Side-chain chemistry of a minibinder for a HicB-like antitoxin

A surface that mixes aromatic rings, small nonpolar residues, exposed backbone and acidic groups poses a chemical problem: a binder must cover the oily parts without leaving polar groups stranded. The target here, a HicB-like antitoxin domain-containing protein from Pseudomonadota, presents such a surface to a helical minibinder of 93 residues. All structures and binding outcomes come from computed models of the complex and their scoring, not from measurement.

Target sequence: MKAFALAIYKDADNPTYGVVVPDVPGCYPCGDTIEAAIEDSKAAIKAHIEFMLENDLEVDLTTHSIEELRANADYADAIAWGIAEIDESNLSAKQTRFNVSWPEYLLAQVDRYAAENHDTRSGFLAKAALAEIERKTKAAI

Starting binder: SEIEMKMSRAYGKYRFAKRNFFEMSADEVRSTLKEAISLYLELVDMVAAAGDPELMENLKFSIAEILFFIENDAMELFEDTSDLDRLAAVVNQ

The predicted pose of the binder on its target:
């Protein structure tokens, strides 16, 4: 689960609420109520990330707290703030981020090996996991 | 800001057409998408005049999403693609 901050706006000439998602550039959800705008934000963020993944664009799911973002004058006009929680496991399978808890010495060995072999941490781990899966399943049948 | 509110209006019209694509008539979809495209064309000029490269990048991502939808699901509704070509040129800069 990732929690994305939502800056909520009301346009005097529009009966709908607008949303800016600071951590998802180019995503501008909306809704007829604040609650609807928050709900639309979940679908809009997912769709935008999936669009980026389908087009081989880099996706950074780093999020910032509302407290951090409210301090930014760019969002001074927001009339409300909300949160959209996204279940990362429901995104397109092109790329998925997840967290692990490892002993530091093990991670250092992984990083050193990957760097020595012109690979990234994630690239090496993905290949190692696939190789182990193939070994266990006896995919040579 | 006025630019970000207009971005929400443009994106909102695109999202409305996408969510209701099968429930709306072809004429309604076309009209709603044309409104979004017109707002994006205005936004291109406004953001360029503002000289804000981060805001321009955000605008390009937003435009790229509506273009992707149109190309895959609604291209047949557009006989004149000149406005779409203008937006595509902006994204590809």
């Amino acid at each position: 689960m990732k929690a994305f901050a939502l800056a909520i706006y009301k346009d005097a000439d529009n009966p709908t609420y607008g949303v800016v998602v600071p951590d998802v550039p180019g995503c501008y959800p909306c809704g007829d109520t604040i609650e609807a705008a928050i709900e639309d934000s979940k679908a809009a963020i997912k769709a935008h990330i999936e669009f980026m993944l389908e087009n081989d664009l880099e996706v950074d799911l780093t999020t910032h707290s509302i407290e951090e973002l409210r301090a930014n004058a760019d969002y001074a006009d927001a009339i409300a703030w909300g949160i959209a929680e996204i279940d990362e496991s429901n995104l397109s399978a092109k790329q998925t981020r997840f967290n692990v808890s490892w002993p530091e010495y093990l991670l250092a060995q992984v990083d050193r090996y990957a760097a020595e072999n012109h690979d990234t941490r994630s690239g090496f781990l993905a290949k190692a996991a696939l190789a182990e899966i193939e070994r266990k399943t006896k995919a040579a049948i | 800001s006025e630019i970000e509110m207009k971005m929400s209006r443009a994106y909102g019209k695109y999202r409305f057409a996408k969510r209701n694509f099968f429930e709306m008539s072809a004429d309604e979809v076309r009209s709603t998408l044309k409104e979004a495209i017109s707002l994006y064309l205005e936004l291109v000029d406004m953001v360029a005049a503002a000289g804000d490269p981060e805001l321009m990048e955000n605008l390009k991502f937003s435009i790229a999403e509506i273009l992707f939808f149109i190309e895959n699901d609604a291209m047949e509704l557009f006989e004149d693609t000149s406005d779409l070509d203008r937006l595509a040129a902006v994204v590809n800069q």

Each variant is made from the best design so far. Changed residues always belong to the binder, and their contact partners to the target.

What happens on changing methionine 7 to phenylalanine? Predicted affinity falls sharply. Met7, in helix 1, rests against the target's Tyr28, and with Phe7 the binder cannot be placed reliably. A rigid ring may fit poorly where a flexible chain can adapt.

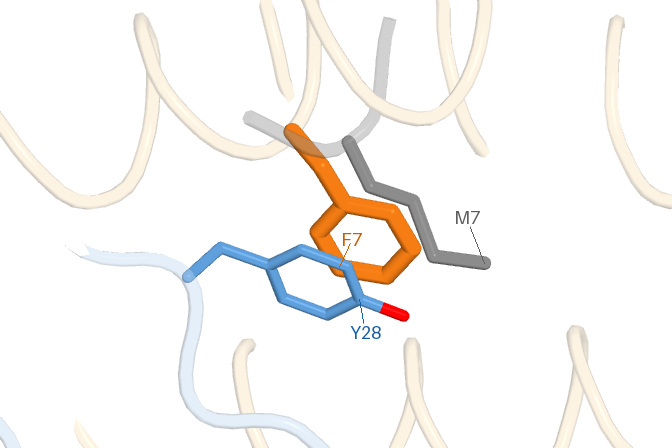
Methionine 7 to phenylalanine beside target Tyr28, with the old side chain gray, the new one orange and the target blue. The close-ups each come from a single predicted structure, whose polar contacts are dashed; some don't hold up in repeat predictions, and the text doesn't count them.

Does changing serine 1 to histidine matter? Predicted binding is essentially unchanged. In the terminal loop, Ser1 hydrogen-bonds through its backbone to the target's Asp77. His1 also bonds to Asp77 and touches Tyr9, apparently adding little. Serine stays.

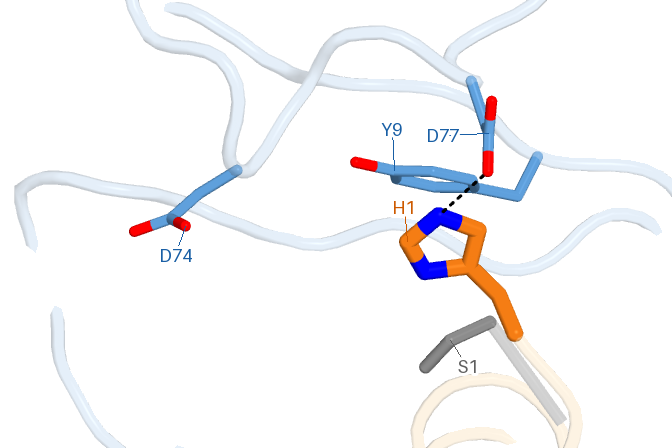
Serine 1 to histidine near target Tyr9, Asp74 and Asp77, with the old binder overlaid on the new pose.

How does serine 62 to leucine fare? It is computed to be unfavorable. Ser62, in helix 3, lies against the target's Gly26 and Tyr28 and hydrogen-bonds to the Gly26 backbone. Leucine is bulkier and has no hydroxyl, which may explain why no dependable complex emerges.

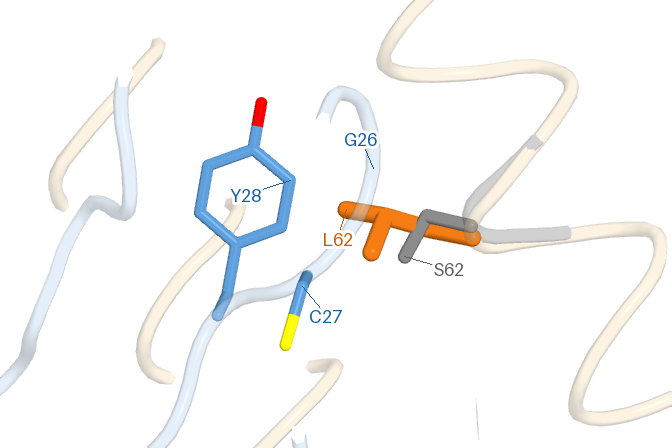
Serine 62 to leucine, overlaid on the earlier pose, beside target Gly26, Cys27 and Tyr28.

What about tyrosine 11 to methionine? Predicted binding is reduced. From helix 1, Tyr11 covers the target's Cys27, Tyr28 and Pro29. The variant's placement is uncertain, suggesting that a broad ring suits this loop better than a slender chain.

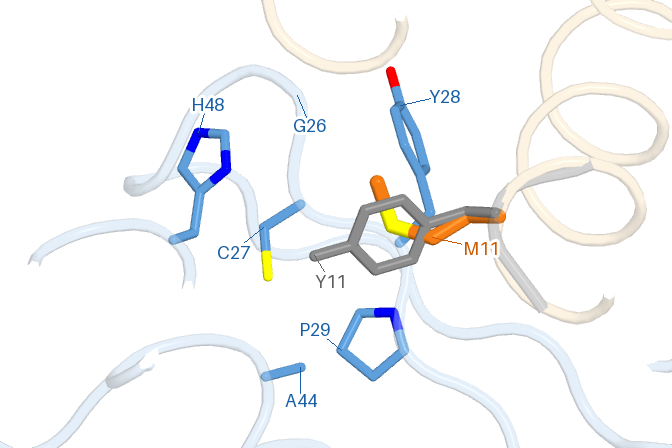
Tyrosine 11 to methionine, overlaid on the earlier pose, near target Cys27, Tyr28 and Pro29.

What follows from phenylalanine 61 to leucine? Predicted affinity rises greatly, and this becomes the best design so far. Phe61, in helix 3, contacts the target's Pro25, Met52 and Leu57, while Leu61 keeps only Pro25. The contacts alone do not explain the gain, though a smaller side chain may let the helix settle more comfortably.

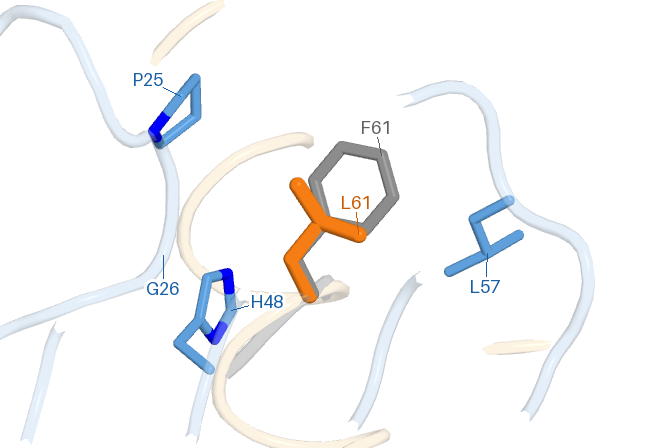
Phenylalanine 61 to leucine near target Pro25, His48 and Leu57, with the old binder overlaid on the new pose.

With Leu61 in place, what does aspartate 73 to tyrosine do? It is computed to be about neutral and is not kept. Neither side chain at this helix 3 position makes lasting contact with the target.

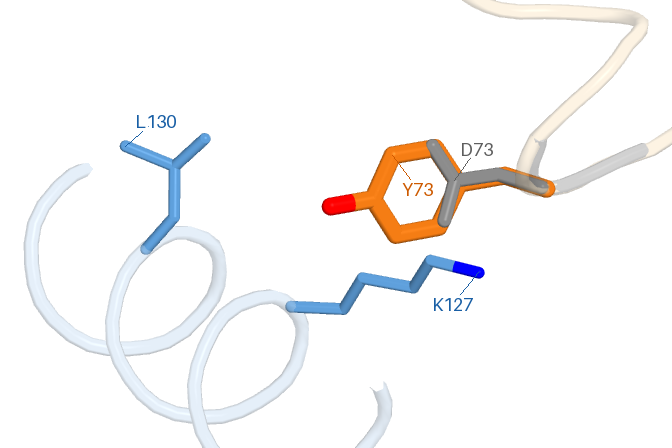
Aspartate 73 to tyrosine with target Lys127 and Leu130, the old binder overlaid on the new pose.

How does the design respond to tyrosine 11 to threonine? The variant is far inferior by the score. Thr11 hydrogen-bonds to the backbone of the target's Tyr28 but gives up the packing against Cys27 and Tyr28, and the binder's Ser62 loses its hold on Gly26. The new bond seems a poor exchange for the ring.

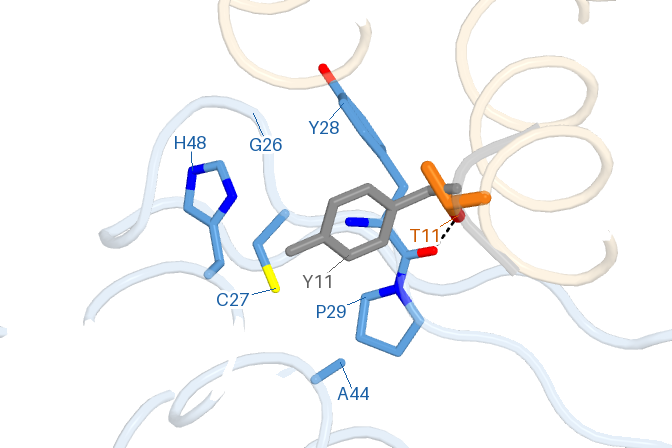
Tyrosine 11 to threonine beside target Gly26, Cys27, Tyr28 and Pro29.

What if serine 1 to arginine accompanies tyrosine 11 to methionine? Predicted affinity falls. Where Ser1 only grazes the target, Arg1 forms a salt bridge with Asp77 and hydrogen bonds to Tyr9 and the Asp74 backbone. Met11 still touches Cys27 and Tyr28, and the binder's Glu4 and Asn58 now reach Tyr28, but its Ser62 parts from Gly26 and Tyr28. The earlier result makes Met11 the likelier cause, although Arg1 is not tested alone.

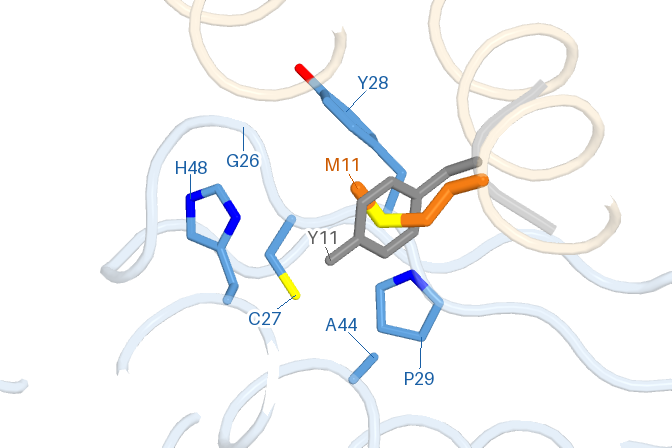
Tyrosine 11 to methionine beside target Gly26, Cys27, Tyr28 and Pro29.

What comes of arginine 15 to phenylalanine? Predicted binding is improved, and the change is carried forward. Arg15, in helix 1, pairs with the target's Asp40 and touches Ala44. Phe15 gives up that salt bridge and lies across Ala43, Ala44 and Ala47. Their methyl groups form a shallow nonpolar patch, probably better covered by a ring than by a charge.

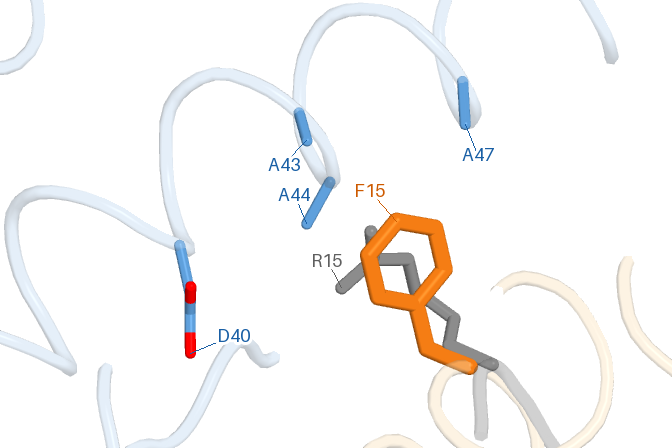
Arginine 15 to phenylalanine beside target Asp40, Ala43, Ala44 and Ala47.

How do glutamate 65 to aspartate and phenylalanine 68 to tyrosine act together? Predicted binding stays about level, so the pair is set aside. In helix 3, either acid hydrogen-bonds to the target's His48 and touches Phe51. Tyr68 retains the ring's contacts with Phe51, Glu54 and Asn55 and adds a hydrogen bond to Glu54. The effects may both be small, or may cancel.

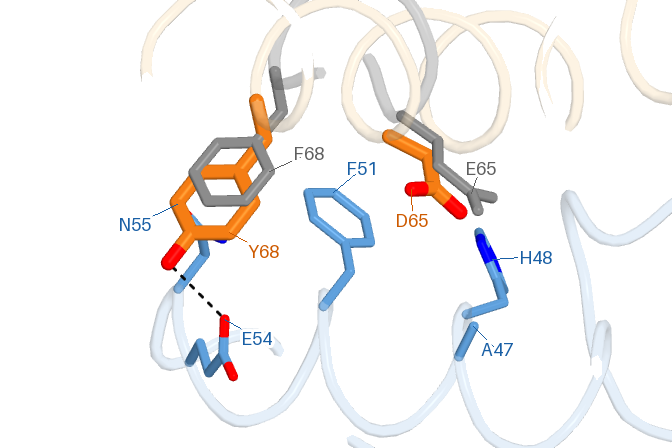
Glutamate 65 to aspartate and phenylalanine 68 to tyrosine near target His48, Phe51, Glu54 and Asn55.

Does glutamate 4 to aspartate make a difference? The variant is comparable by the score, and Glu4 stays. Both acids reach the target's Val20 from helix 1, and the binder's Ser62 slips off Tyr28 at no evident cost.

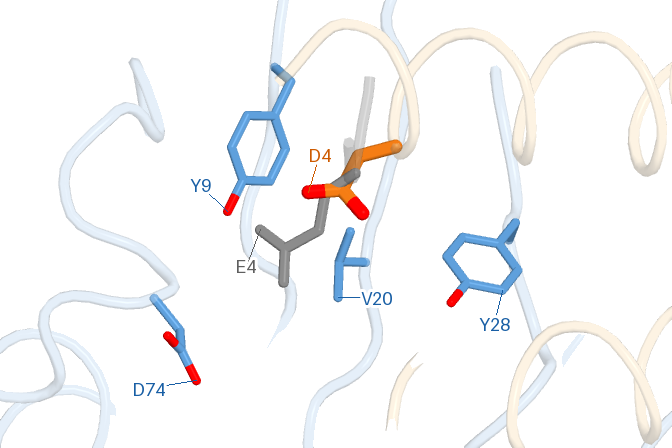
Glutamate 4 to aspartate near target Tyr9, Val20, Tyr28 and Asp74.

What is the effect of methionine 5 to lysine? The change is computed to be unfavorable. Met5, in helix 1, spreads over the target's Tyr9, Lys10, Asp11 and Gly18, whereas Lys5 touches only Asp11. The binder's Phe15 gains contact with Asp40, but its Glu2 comes near the similarly charged Asp11. Lost packing and repulsion could both contribute.

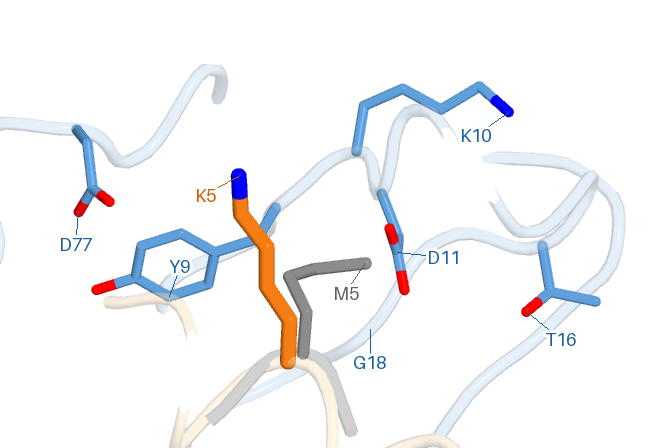
Methionine 5 to lysine near target Tyr9, Lys10, Asp11 and Gly18.

And methionine 5 to arginine? Predicted binding is again reduced. Arg5 touches the target's Tyr9 and forms salt bridges with Asp11 and Asp77, but leaves Lys10 and Gly18. Elsewhere in the binder, Phe15 meets Asp40 and Ser62 loses Tyr28. Both replacements suggest that methionine's nonpolar fit is worth more here than a positive charge.

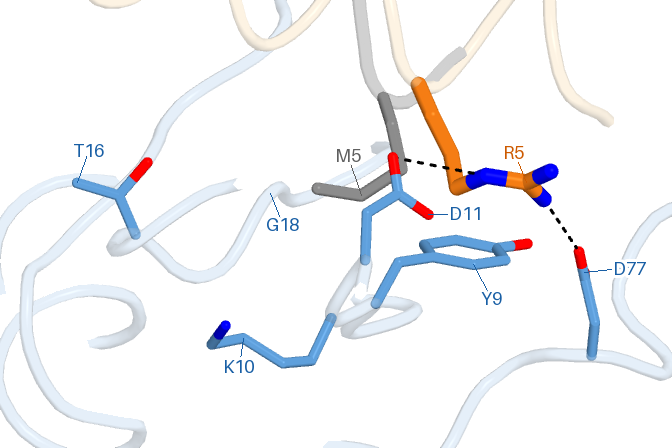
Methionine 5 to arginine near target Tyr9, Asp11, Gly18 and Asp77.

Where does arginine 9 to leucine lead? Predicted affinity holds roughly steady, and the change is not kept. Arg9, in helix 1, pairs with the target's Asp11 in the starting design but by now only brushes Asn14. Leu9 settles against Asn14, while the binder's Ser62 loses packing with Gly26 and Tyr28, perhaps an even trade.

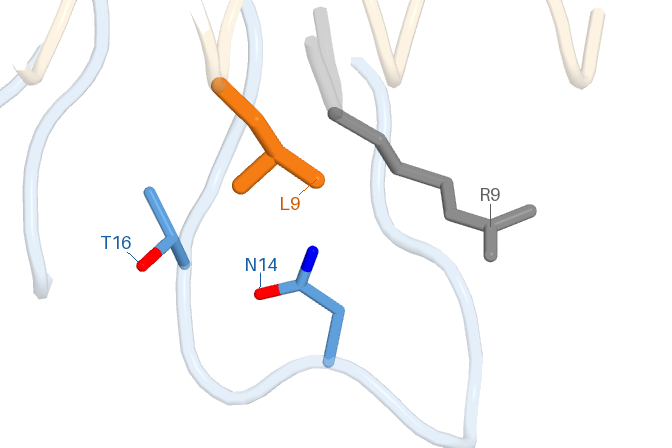
Arginine 9 to leucine beside target Asn14 and Thr16.

What does methionine 7 to glutamate do? It is computed to be strongly unfavorable. In place of Met7's contact with the target's Tyr28, the model offers no trustworthy arrangement of the complex. A carboxylate is costly to strip of water and is probably a poor partner for that ring.

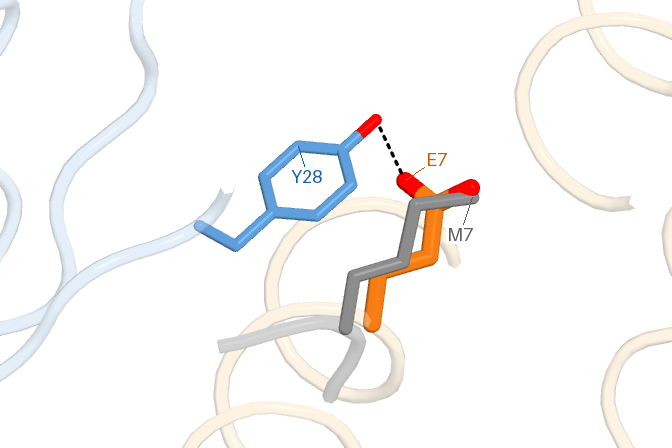
Methionine 7 to glutamate beside target Tyr28.

What results from pairing glutamate 4 to proline with phenylalanine 68 to tyrosine? The variant is superior by the score, and both changes are kept. Position 4 shifts from the target's Val20 to Tyr9, and Tyr68 again adds a hydrogen bond to Glu54. The binder's Ser1 also gains Tyr9, while its Met5 loses Gly18. Proline often suits the first turn of a helix, and here removes an acid near an acidic region. Neither change is tested alone, so the credit belongs to the pair.

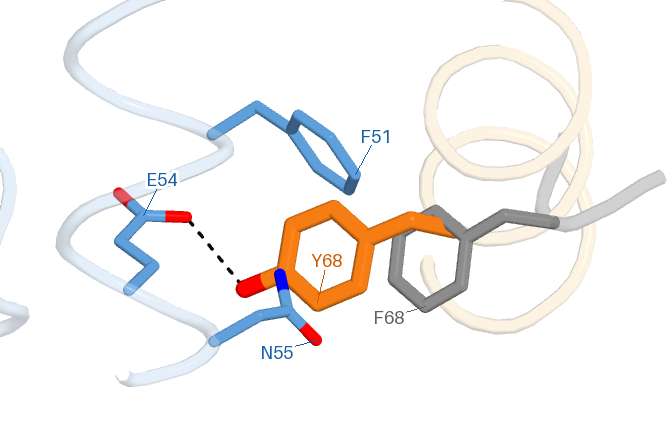
Phenylalanine 68 to tyrosine beside target Phe51, Glu54 and Asn55.

How does asparagine 58 to threonine compare? Predicted affinity falls, so Asn58 stays. In helix 3, Thr58 keeps the contact with the target's Pro25 and adds Tyr28, while the binder's Ser62 loses Tyr28 and its Phe15 gains Asp40. These shifts do not clearly explain the loss, though a branched side chain may crowd the loop.

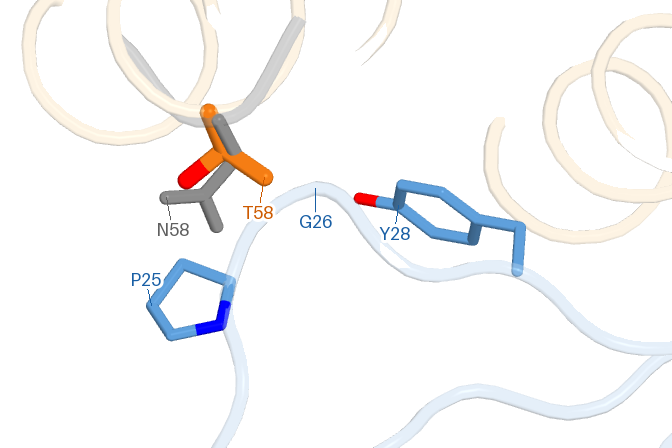
Asparagine 58 to threonine beside target Pro25, Gly26 and Tyr28.

The best design overall combines glutamate 4 to proline, arginine 15 to phenylalanine, phenylalanine 61 to leucine and phenylalanine 68 to tyrosine. Its predicted binding is greatly improved over the start, and its interface is modelled with confidence.

Final binder: SEIPMKMSRAYGKYFFAKRNFFEMSADEVRSTLKEAISLYLELVDMVAAAGDPELMENLKLSIAEILYFIENDAMELFEDTSDLDRLAAVVNQ

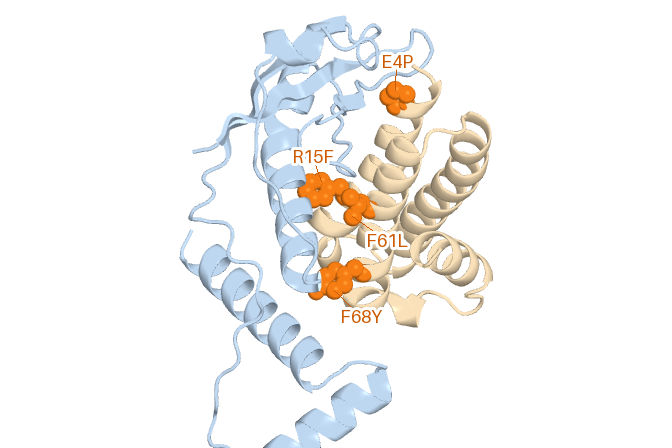
The final complex, with the target pale blue, the binder pale orange and side chains that differ from the start as orange spheres.

The predictions favor a binder that holds the target's loop from Pro25 to Pro29 with two helices. Helix 1 supplies flexible, nonpolar Met7 and aromatic Tyr11. Helix 3 supplies Asn58, a moderately sized Leu61 and small Ser62, which bonds to the loop's backbone. Beyond the loop, they favor methionine at position 5 against the target's Tyr9, phenylalanine at 15 over the alanine patch, and Pro4 together with Tyr68.

In the final model, the binder's Ser8 also bonds to the backbone of Val19 and Pro29, its Arg19 pairs with Asp40, its Ala64 meets Phe51 and its Glu65 bonds to His48, though no variant isolates their value. Binder positions 1, 9 and 73 each tolerate the single change tried. The predictions argue against phenylalanine or an acid at 7, losing the ring at 11, a positive charge at 5, threonine at 58, and bulkier side chains at 61 or 62.